Side-chain replacements in a minibinder against RuvC

The target was bacterial RuvC, the endodeoxyribonuclease that resolves Holliday junctions, with this sequence: MRILGIDPGLRTLGWGVIEQRGSRLSHVANGLCHSDGDDLGERLLSLHNQIVEVIEEYRPDQAAIEQTFVNKDGAGTLKLGQARGVALLTLAQAGLPVGEYAPNRVKKTVVGVGHAEKEQVIHMVKLQLPGCLPKGADAADALAIAICHAYYGSAQALSQREVRA

The starting design was a helical minibinder of 67 residues: QELSVEELKEKARKLLEEMIEEGGYEPQMIERMKQLLRNAEEAGSKEDFKYLIEFMREVREAVREEQ

Folding the sequences together gives this model.
Amino acid sequence: MRILGIDPGLRTLGWGVIEQRGSRLSHVANGLCHSDGDDLGERLLSLHNQIVEVIEEYRPDQAAIEQTFVNKDGAGTLKLGQARGVALLTLAQAGLPVGEYAPNRVKKTVVGVGHAEKEQVIHMVKLQLPGCLPKGADAADALAIAICHAYYGSAQALSQREVRA
Amino acid sequence: QELSVEELKEKARKLLEEMIEEGGYEPQMIERMKQLLRNAEEAGSKEDFKYLIEFMREVREAVREEQ
């Protein structure tokens, strides 16, 4: 099963594809999508087209994306929401089931703590995916999101205990 | 003072053995930790073993809290 992780961003969007076979995770590919310019519509279309290319090239079976928190930076939150909306639309058009994960859940799953330094995340991603060379922090974060999705499926069997009898 | 890579490797191996003996972990999680340990052993980096030990400790604490 292939999982496409997406770390949304308007200027730079990270993506990573991993293969899951039982408990084994391996790296397939990672990279960045970029958008620039004055026209928001063209920027969003560019991100859409680049994500489509990733999907067509690597043929993921499922996708995972990080949840957005509204914070005091309203302009930044808006830009993140725009990019996230395009990513979700693109994934839906491709017919991919999408898992959504809070940032602290991604970090807790990958590093074992909900608060983790950027370097801790990168190190655990590289350890989990031997031979992986992330193309930057955003790509590493996207791979972490994909790993979280892989493990969260197993944790969903565990999380049946949350419905405790 | 500072542990050698071989001392860190042995520490990671012992921690995983303790967790397996304790039980309460899903088989998939045990296999993932074994895979991570194998990856760290092939790389031979102190940093990889340090991060792996921290990861296993956090998993262990999470399971113990659910008991």

The site was a largely helical surface of RuvC with adjoining loops. From the binder's second helix, Leu36 lay against the target's Met124, Leu127 and Gln128, while Arg32 hydrogen-bonded to Gln128 and Asn39 to the backbone of Leu127. From its third helix, Asp48 met the target's Leu127, Tyr51 rested on Gln120 and His123, Phe55 covered Val110, Val111 and Met124, and Glu58 reached Gly112. All structures and binding outcomes here were computed, and none was measured.

The first mutant had leucine in place of Glu58 and was a far poorer predicted binder than the start. The glutamate had rested against Gly112 in a target loop, and with leucine the model found no reliable placement for the binder. This edge of the site may prefer a polar side chain, though there were no new contacts to judge by.

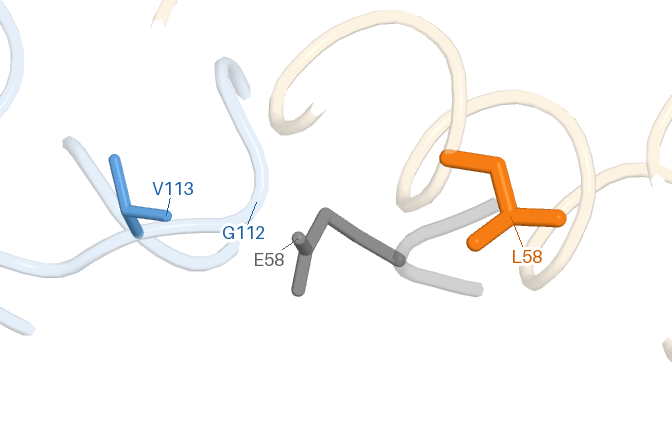
Leucine (orange) in place of the binder's Glu58 (gray), with the target's Gly112 and Val113 in blue. Each close-up shows one of several predicted models, with close polar atoms joined by dashes; some don't hold up in repeat predictions, and the text doesn't count them.

Asparagine in place of Leu36, together with valine in place of Asp48, was predicted to impair binding severely. Both original residues had touched the target's Leu127, and the mutant had no convincing docked position. Losing leucine's nonpolar surface was a plausible cause, but the two replacements could not be separated. The starting design stood.

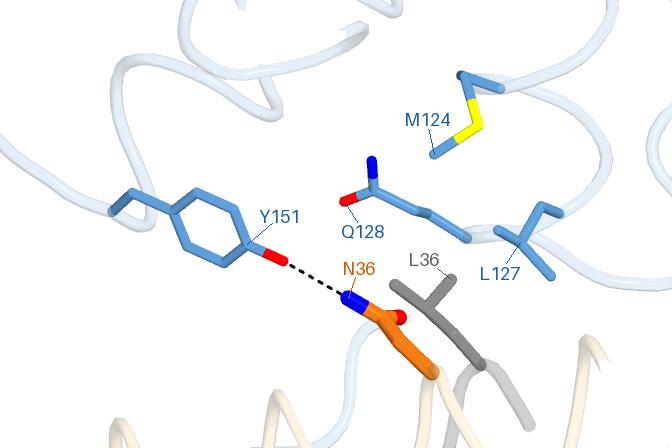
Asparagine in place of Leu36, with the target's Met124, Leu127, Gln128 and Tyr151.

Isoleucine in place of Glu47 and methionine in place of Glu54, both on the third helix, gave a better predicted binder. Glu47 had only grazed the target's His123, whereas isoleucine packed against it. Position 54 traded a faint contact with the target's Val113 for an equally faint one with Gln120. The packing on His123 was the visible gain, but methionine or the removal of negative charge could also have helped. Both replacements were carried forward in the best design so far.

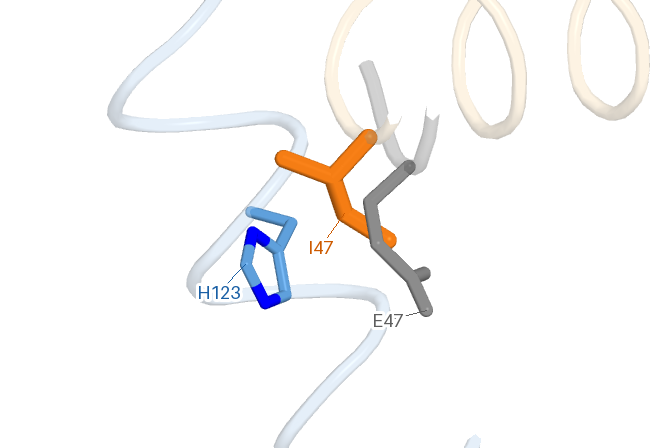
Isoleucine in place of Glu47, beside the target's His123.

On that background, glutamine in place of Leu36 made binding much less likely, by the model. Glutamine met the target's Leu127 and Gln128 just as leucine had, and the binder even added contacts from Asn39 to Leu127 and from Tyr51 to Met124. The contacts alone therefore did not explain the loss. One possibility is that an amide tucked into the interface gave up water without finding good hydrogen-bond partners in return.

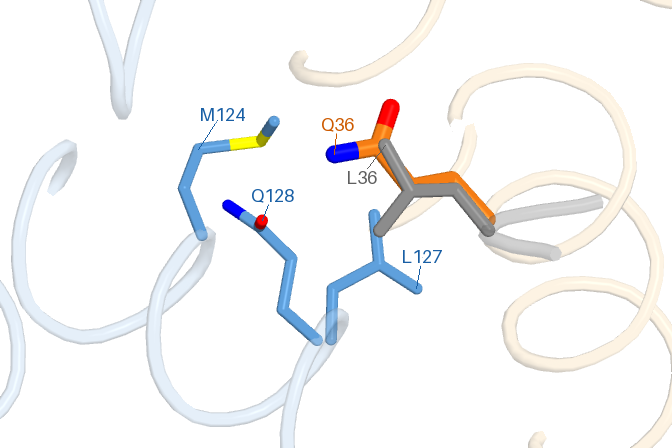
Glutamine in place of Leu36, with the target's Met124, Leu127 and Gln128.

With aspartate in place of Leu52, the design was a poorer predicted binder. This third-helix leucine had brushed the target's Met124 and Leu127. Aspartate made no consistent contact, and the binder docked differently. A leucine with so little direct contact may still support the packing between the binder's own helices, a job for which a short, charged side chain is ill suited. Leu52 was retained.

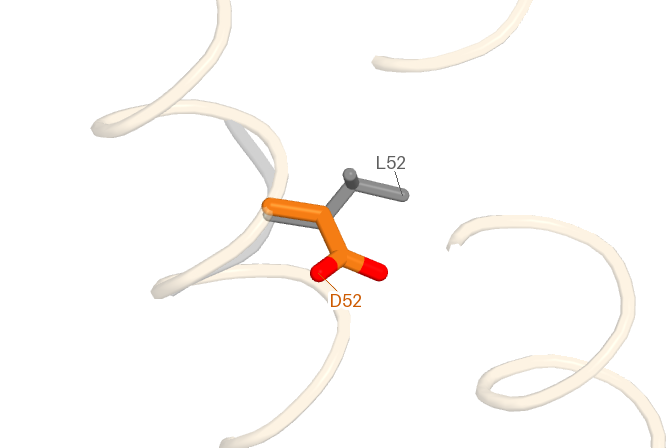
Aspartate in place of Leu52, with the old binder laid onto the new pose and no target residue near enough to draw.

Threonine in place of Leu36 was then paired with isoleucine in place of Asp48, and predicted binding fell steeply. Where the original residues had both met the target's Leu127, and Leu36 also Gln128, there was now no dependable complex. Both new side chains branch at the beta carbon, which tends to suit helices less well than leucine's shape does, and threonine is also shorter and more polar than leucine. Either replacement might have been responsible, and neither was kept.

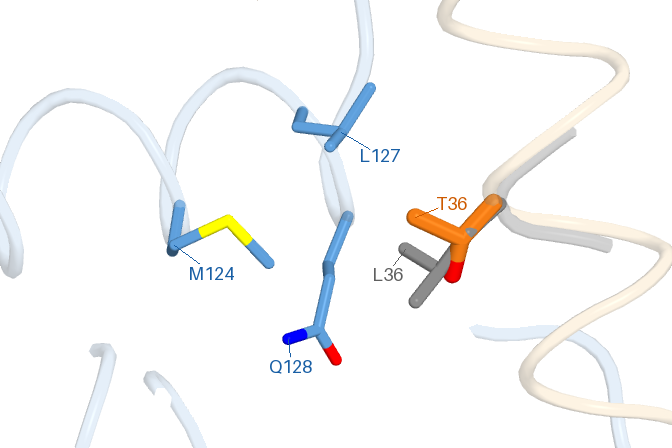
Threonine in place of Leu36, with the target's Met124, Leu127 and Gln128.

Histidine in place of Asp48 produced a far better predicted binder. Aspartate had contacted only Leu127 on the target, while histidine lay against both Lys126 and Leu127, and the binder's Leu52 now settled onto Leu127 too. An imidazole ring is broader than a carboxylate and usually neutral, so it probably made a better cover for the leucine and the hydrocarbon stem of the lysine. This mutant became the best design so far.

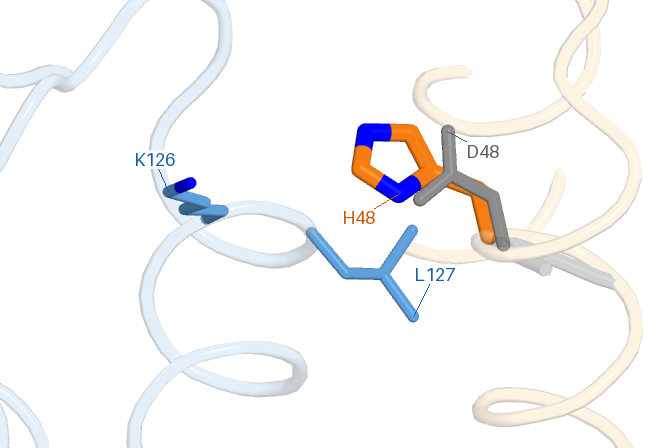
Histidine in place of Asp48, with the target's Lys126 and Leu127.

Next, isoleucine in place of Tyr51 was predicted to impair binding. Tyrosine had spanned the target's Gln120 and His123, whereas isoleucine kept His123 and exchanged Gln120 for Met124 and Leu127. Its binder neighbours lost ground: His48 parted from Lys126, Leu52 from Leu127 and Met54 from Gln120. The branched side chain seems to have found its own contacts at the expense of the rest of the helix, and tyrosine stayed.

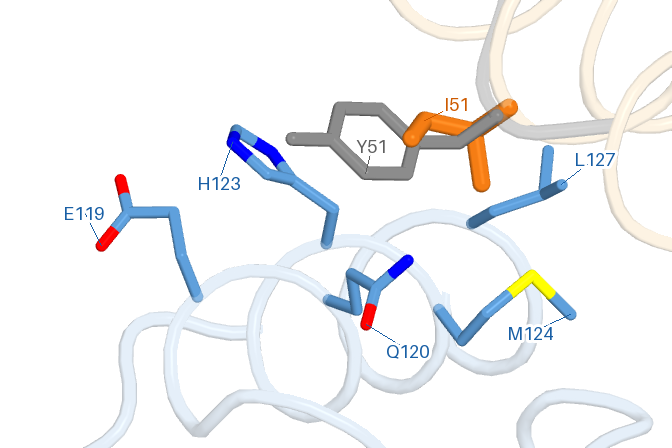
Isoleucine in place of Tyr51, with the target's Glu119, Gln120, His123, Met124 and Leu127.

A mutant with arginine in place of Met29 and threonine in place of Ile47 was much less likely to bind, by the model. Met29, on the second helix, had touched the target's Tyr151 at the start but had no persistent contact in the best design so far, while Ile47 lay on the target's His123. The mutant could not be placed with confidence, so its contacts gave no clue to which replacement mattered. The pair was dropped.

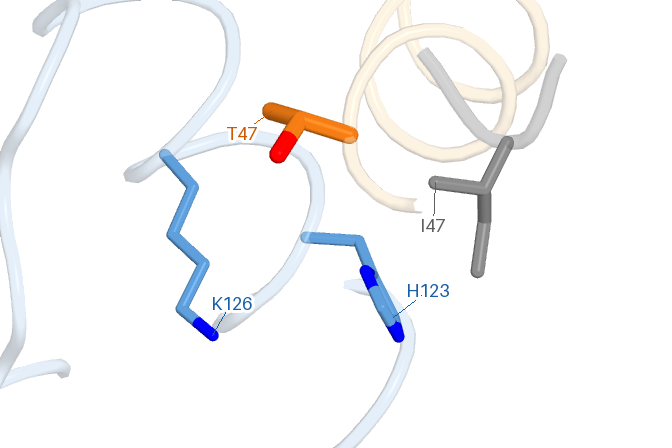
Threonine in place of Ile47, with the mutant laid onto the earlier design's pose beside the target's His123 and Lys126.

Glycine in place of Leu36 made a far poorer predicted binder. With the side chain gone, the contacts at the target's Leu127 and Gln128 disappeared and the binder shifted. Its Asn39 lost both the hydrogen bond to the Leu127 backbone and the contact with Pro130, and its Ile47 left His123. A new hydrogen bond from Gln35 to the target's Ser23 and a salt bridge from Glu42 to the target's Arg24 did not compensate. Leu36 appeared to help hold the whole interface in register, although glycine may also have loosened the helix.

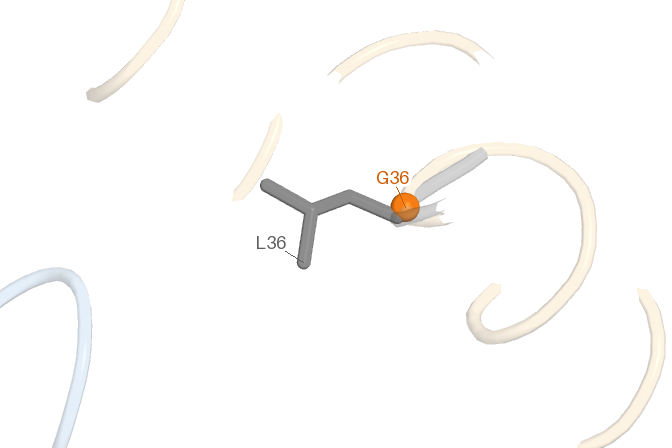
Glycine in place of Leu36, with the old binder laid onto the new pose and no target residue close enough to show.

Predicted binding dropped sharply with glutamine in place of Tyr51. The ring had rested on the target's Gln120 and His123, but glutamine only skimmed those residues and Met124. The binder's Leu52 and Met54 again lost their respective contacts with Leu127 and Gln120. A flexible, polar side chain presumably offered too little packing surface, which would also explain why it fared worse than isoleucine.

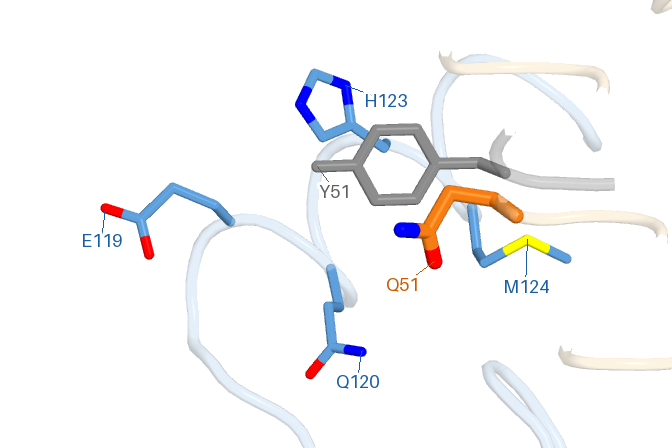
Glutamine in place of Tyr51, with the target's Glu119, Gln120, His123 and Met124.

One helical turn along, glutamine in place of Phe55 was predicted to impair binding greatly. Phenylalanine had covered a nonpolar patch formed by the target's Val110, Val111, Gly112 and Met124, and without it the model settled on no trustworthy arrangement. The ring probably served as a hydrophobic anchor, shielding that patch from water in a way an amide could not.

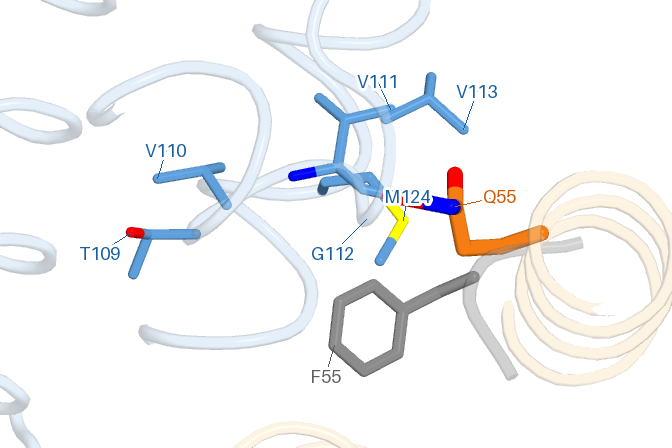
Glutamine in place of Phe55, with the target's Thr109 through Val113 and Met124.

Combining leucine in place of Met29 with threonine in place of Leu36 gave a much poorer predicted binder. Met29 had no regular target contact to lose, whereas Leu36 had sat against Leu127 and Gln128, and no credible complex emerged for the mutant. Given the single replacements at position 36, threonine was the likelier cause, though a contribution from position 29 could not be excluded.

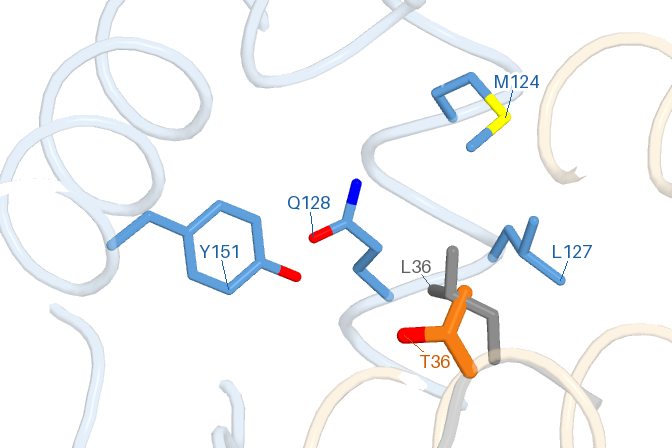
Threonine in place of Leu36, with the target's Met124, Leu127, Gln128 and Tyr151.

Serine in place of Glu31, along with histidine in place of Tyr51, left the design less likely to bind, by the model. Position 31, on the second helix, made only glancing contact with the target's Ser23 before and after. Histidine preserved tyrosine's contacts with the target's Gln120 and His123, but the binder's Leu52 came away from Leu127 and its Met54 from Gln120. Those losses lay close to position 51, hinting that the smaller ring was involved.

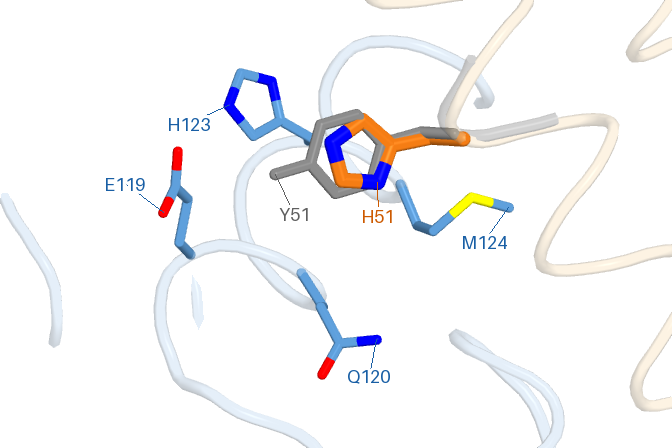
Histidine in place of Tyr51 in the double mutant, with the target's Glu119, Gln120, His123 and Met124.

Histidine in place of Tyr51, on its own, was also a poorer predicted binder than the best design so far. Here it held the target's His123 but not Gln120, and the same contacts of the binder's Leu52 and Met54 were lost. This replacement was thus enough to cause a decline without Ser31. Aromatic character alone did not seem sufficient, and tyrosine's larger surface probably mattered. Neither histidine mutant was carried forward.

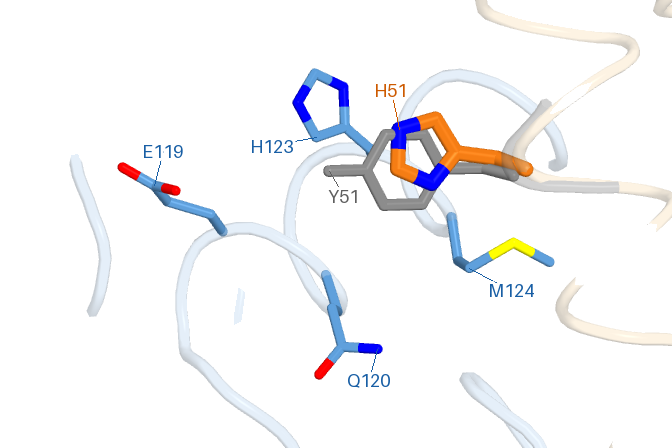
Histidine alone in place of Tyr51, with the target's Glu119, Gln120, His123 and Met124.

Leucine in place of Asn39 and tyrosine in place of Glu66 were together predicted to weaken binding drastically. Asn39 had hydrogen-bonded to the target backbone at Leu127 and Gln128 and leaned on Pro130, while Glu66, near the binder's C terminus, had no stable contact. The mutant's position on the target was left uncertain. A leucine side chain cannot make those hydrogen bonds, which suggests position 39 as the cause, but it was not tested alone.

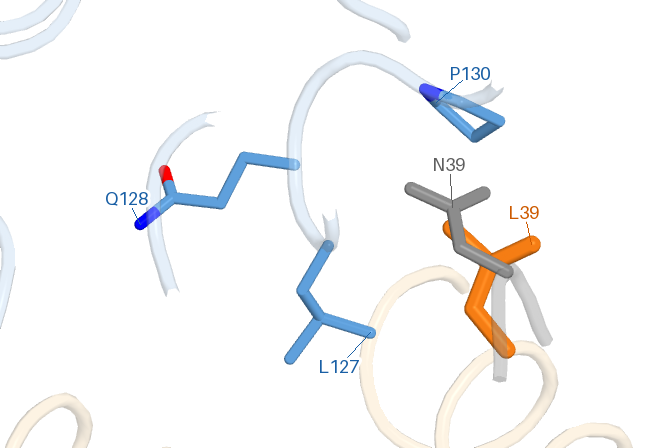
Leucine in place of Asn39, with the target's Leu127, Gln128 and Pro130.

Asparagine in place of Glu58 was predicted to improve binding. It kept the contacts that glutamate by then made with the target's Gly112 and Val113, and added a hydrogen bond to the backbone of Val111. The binder's Met54 gained contacts with Val111 and Met124, although its Leu52 drew away from Leu127. A short, neutral amide seemed well matched to this exposed backbone, consistent with the earlier result for leucine, which is similar in size but has no polar group. Asn58 joined the best design so far.

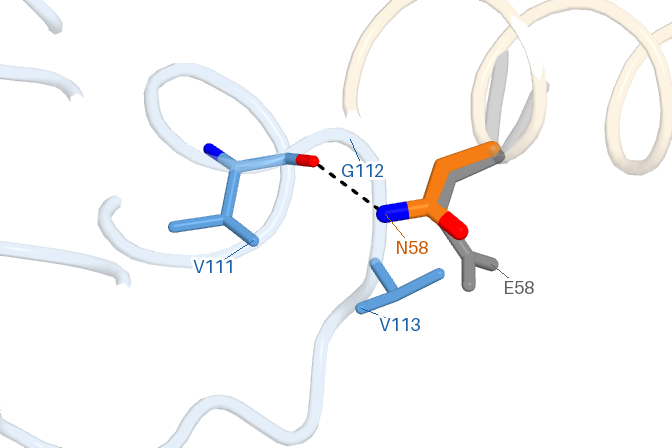
Asparagine in place of Glu58, with the target's Val111, Gly112 and Val113.

Threonine in place of Ile47, this time by itself, left predicted binding essentially unchanged, and isoleucine was retained. Both side chains lay against the target's His123, so the smaller branched residue apparently sufficed. This pointed to Arg29 as the likelier problem in the earlier double mutant, with the caveat that the two backgrounds differed at position 58.

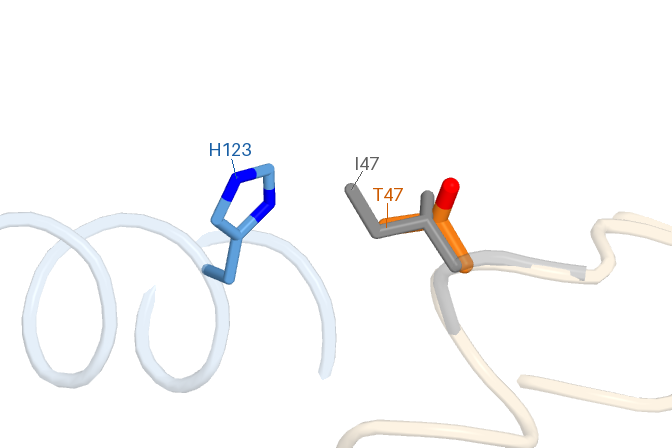
Threonine in place of Ile47, beside the target's His123.

The best design overall carried Ile47, His48, Met54 and Asn58. It had a confidently modelled interface and was a far better predicted binder than the start: QELSVEELKEKARKLLEEMIEEGGYEPQMIERMKQLLRNAEEAGSKIHFKYLIMFMRNVREAVREEQ

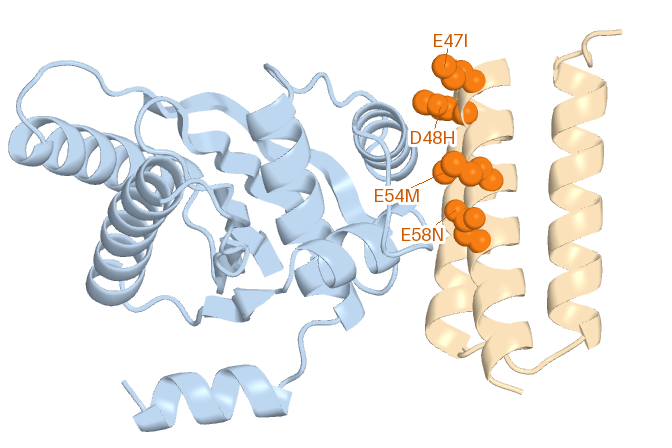
The whole final complex, with the target pale blue, the binder pale orange and the side chains that differ from the start as orange spheres.

For this face of RuvC, the predictions favor a binder with well-fitted hydrophobic and aromatic side chains at the centre. These are leucine at 36 against the target's Leu127 and Gln128, phenylalanine at 55 over Val110, Val111, Gly112 and Met124, and tyrosine at 51 across Gln120 and His123. On either side they favor short amides that hydrogen-bond to the target backbone, with the binder's Asn39 at Leu127 and Gln128 and its Asn58 at Val111. The binder's Arg32 also bonded to Gln128 and the Thr109 backbone in the final model, but it was never varied.

Along the rest of the third helix, the predictions lean toward neutral packing surfaces over acidic groups. Histidine at 48, against the target's Lys126 and Leu127, had the clearest support. Isoleucine at 47 and methionine at 54 were favored as a pair, and threonine served about as well at 47. The predictions argue against a polar residue or glycine at 36, smaller side chains at 51, aspartate at 52, glutamine at 55 and leucine at 58. Less certainly, since these appeared only in double mutants, they also argue against arginine at 29 and leucine at 39.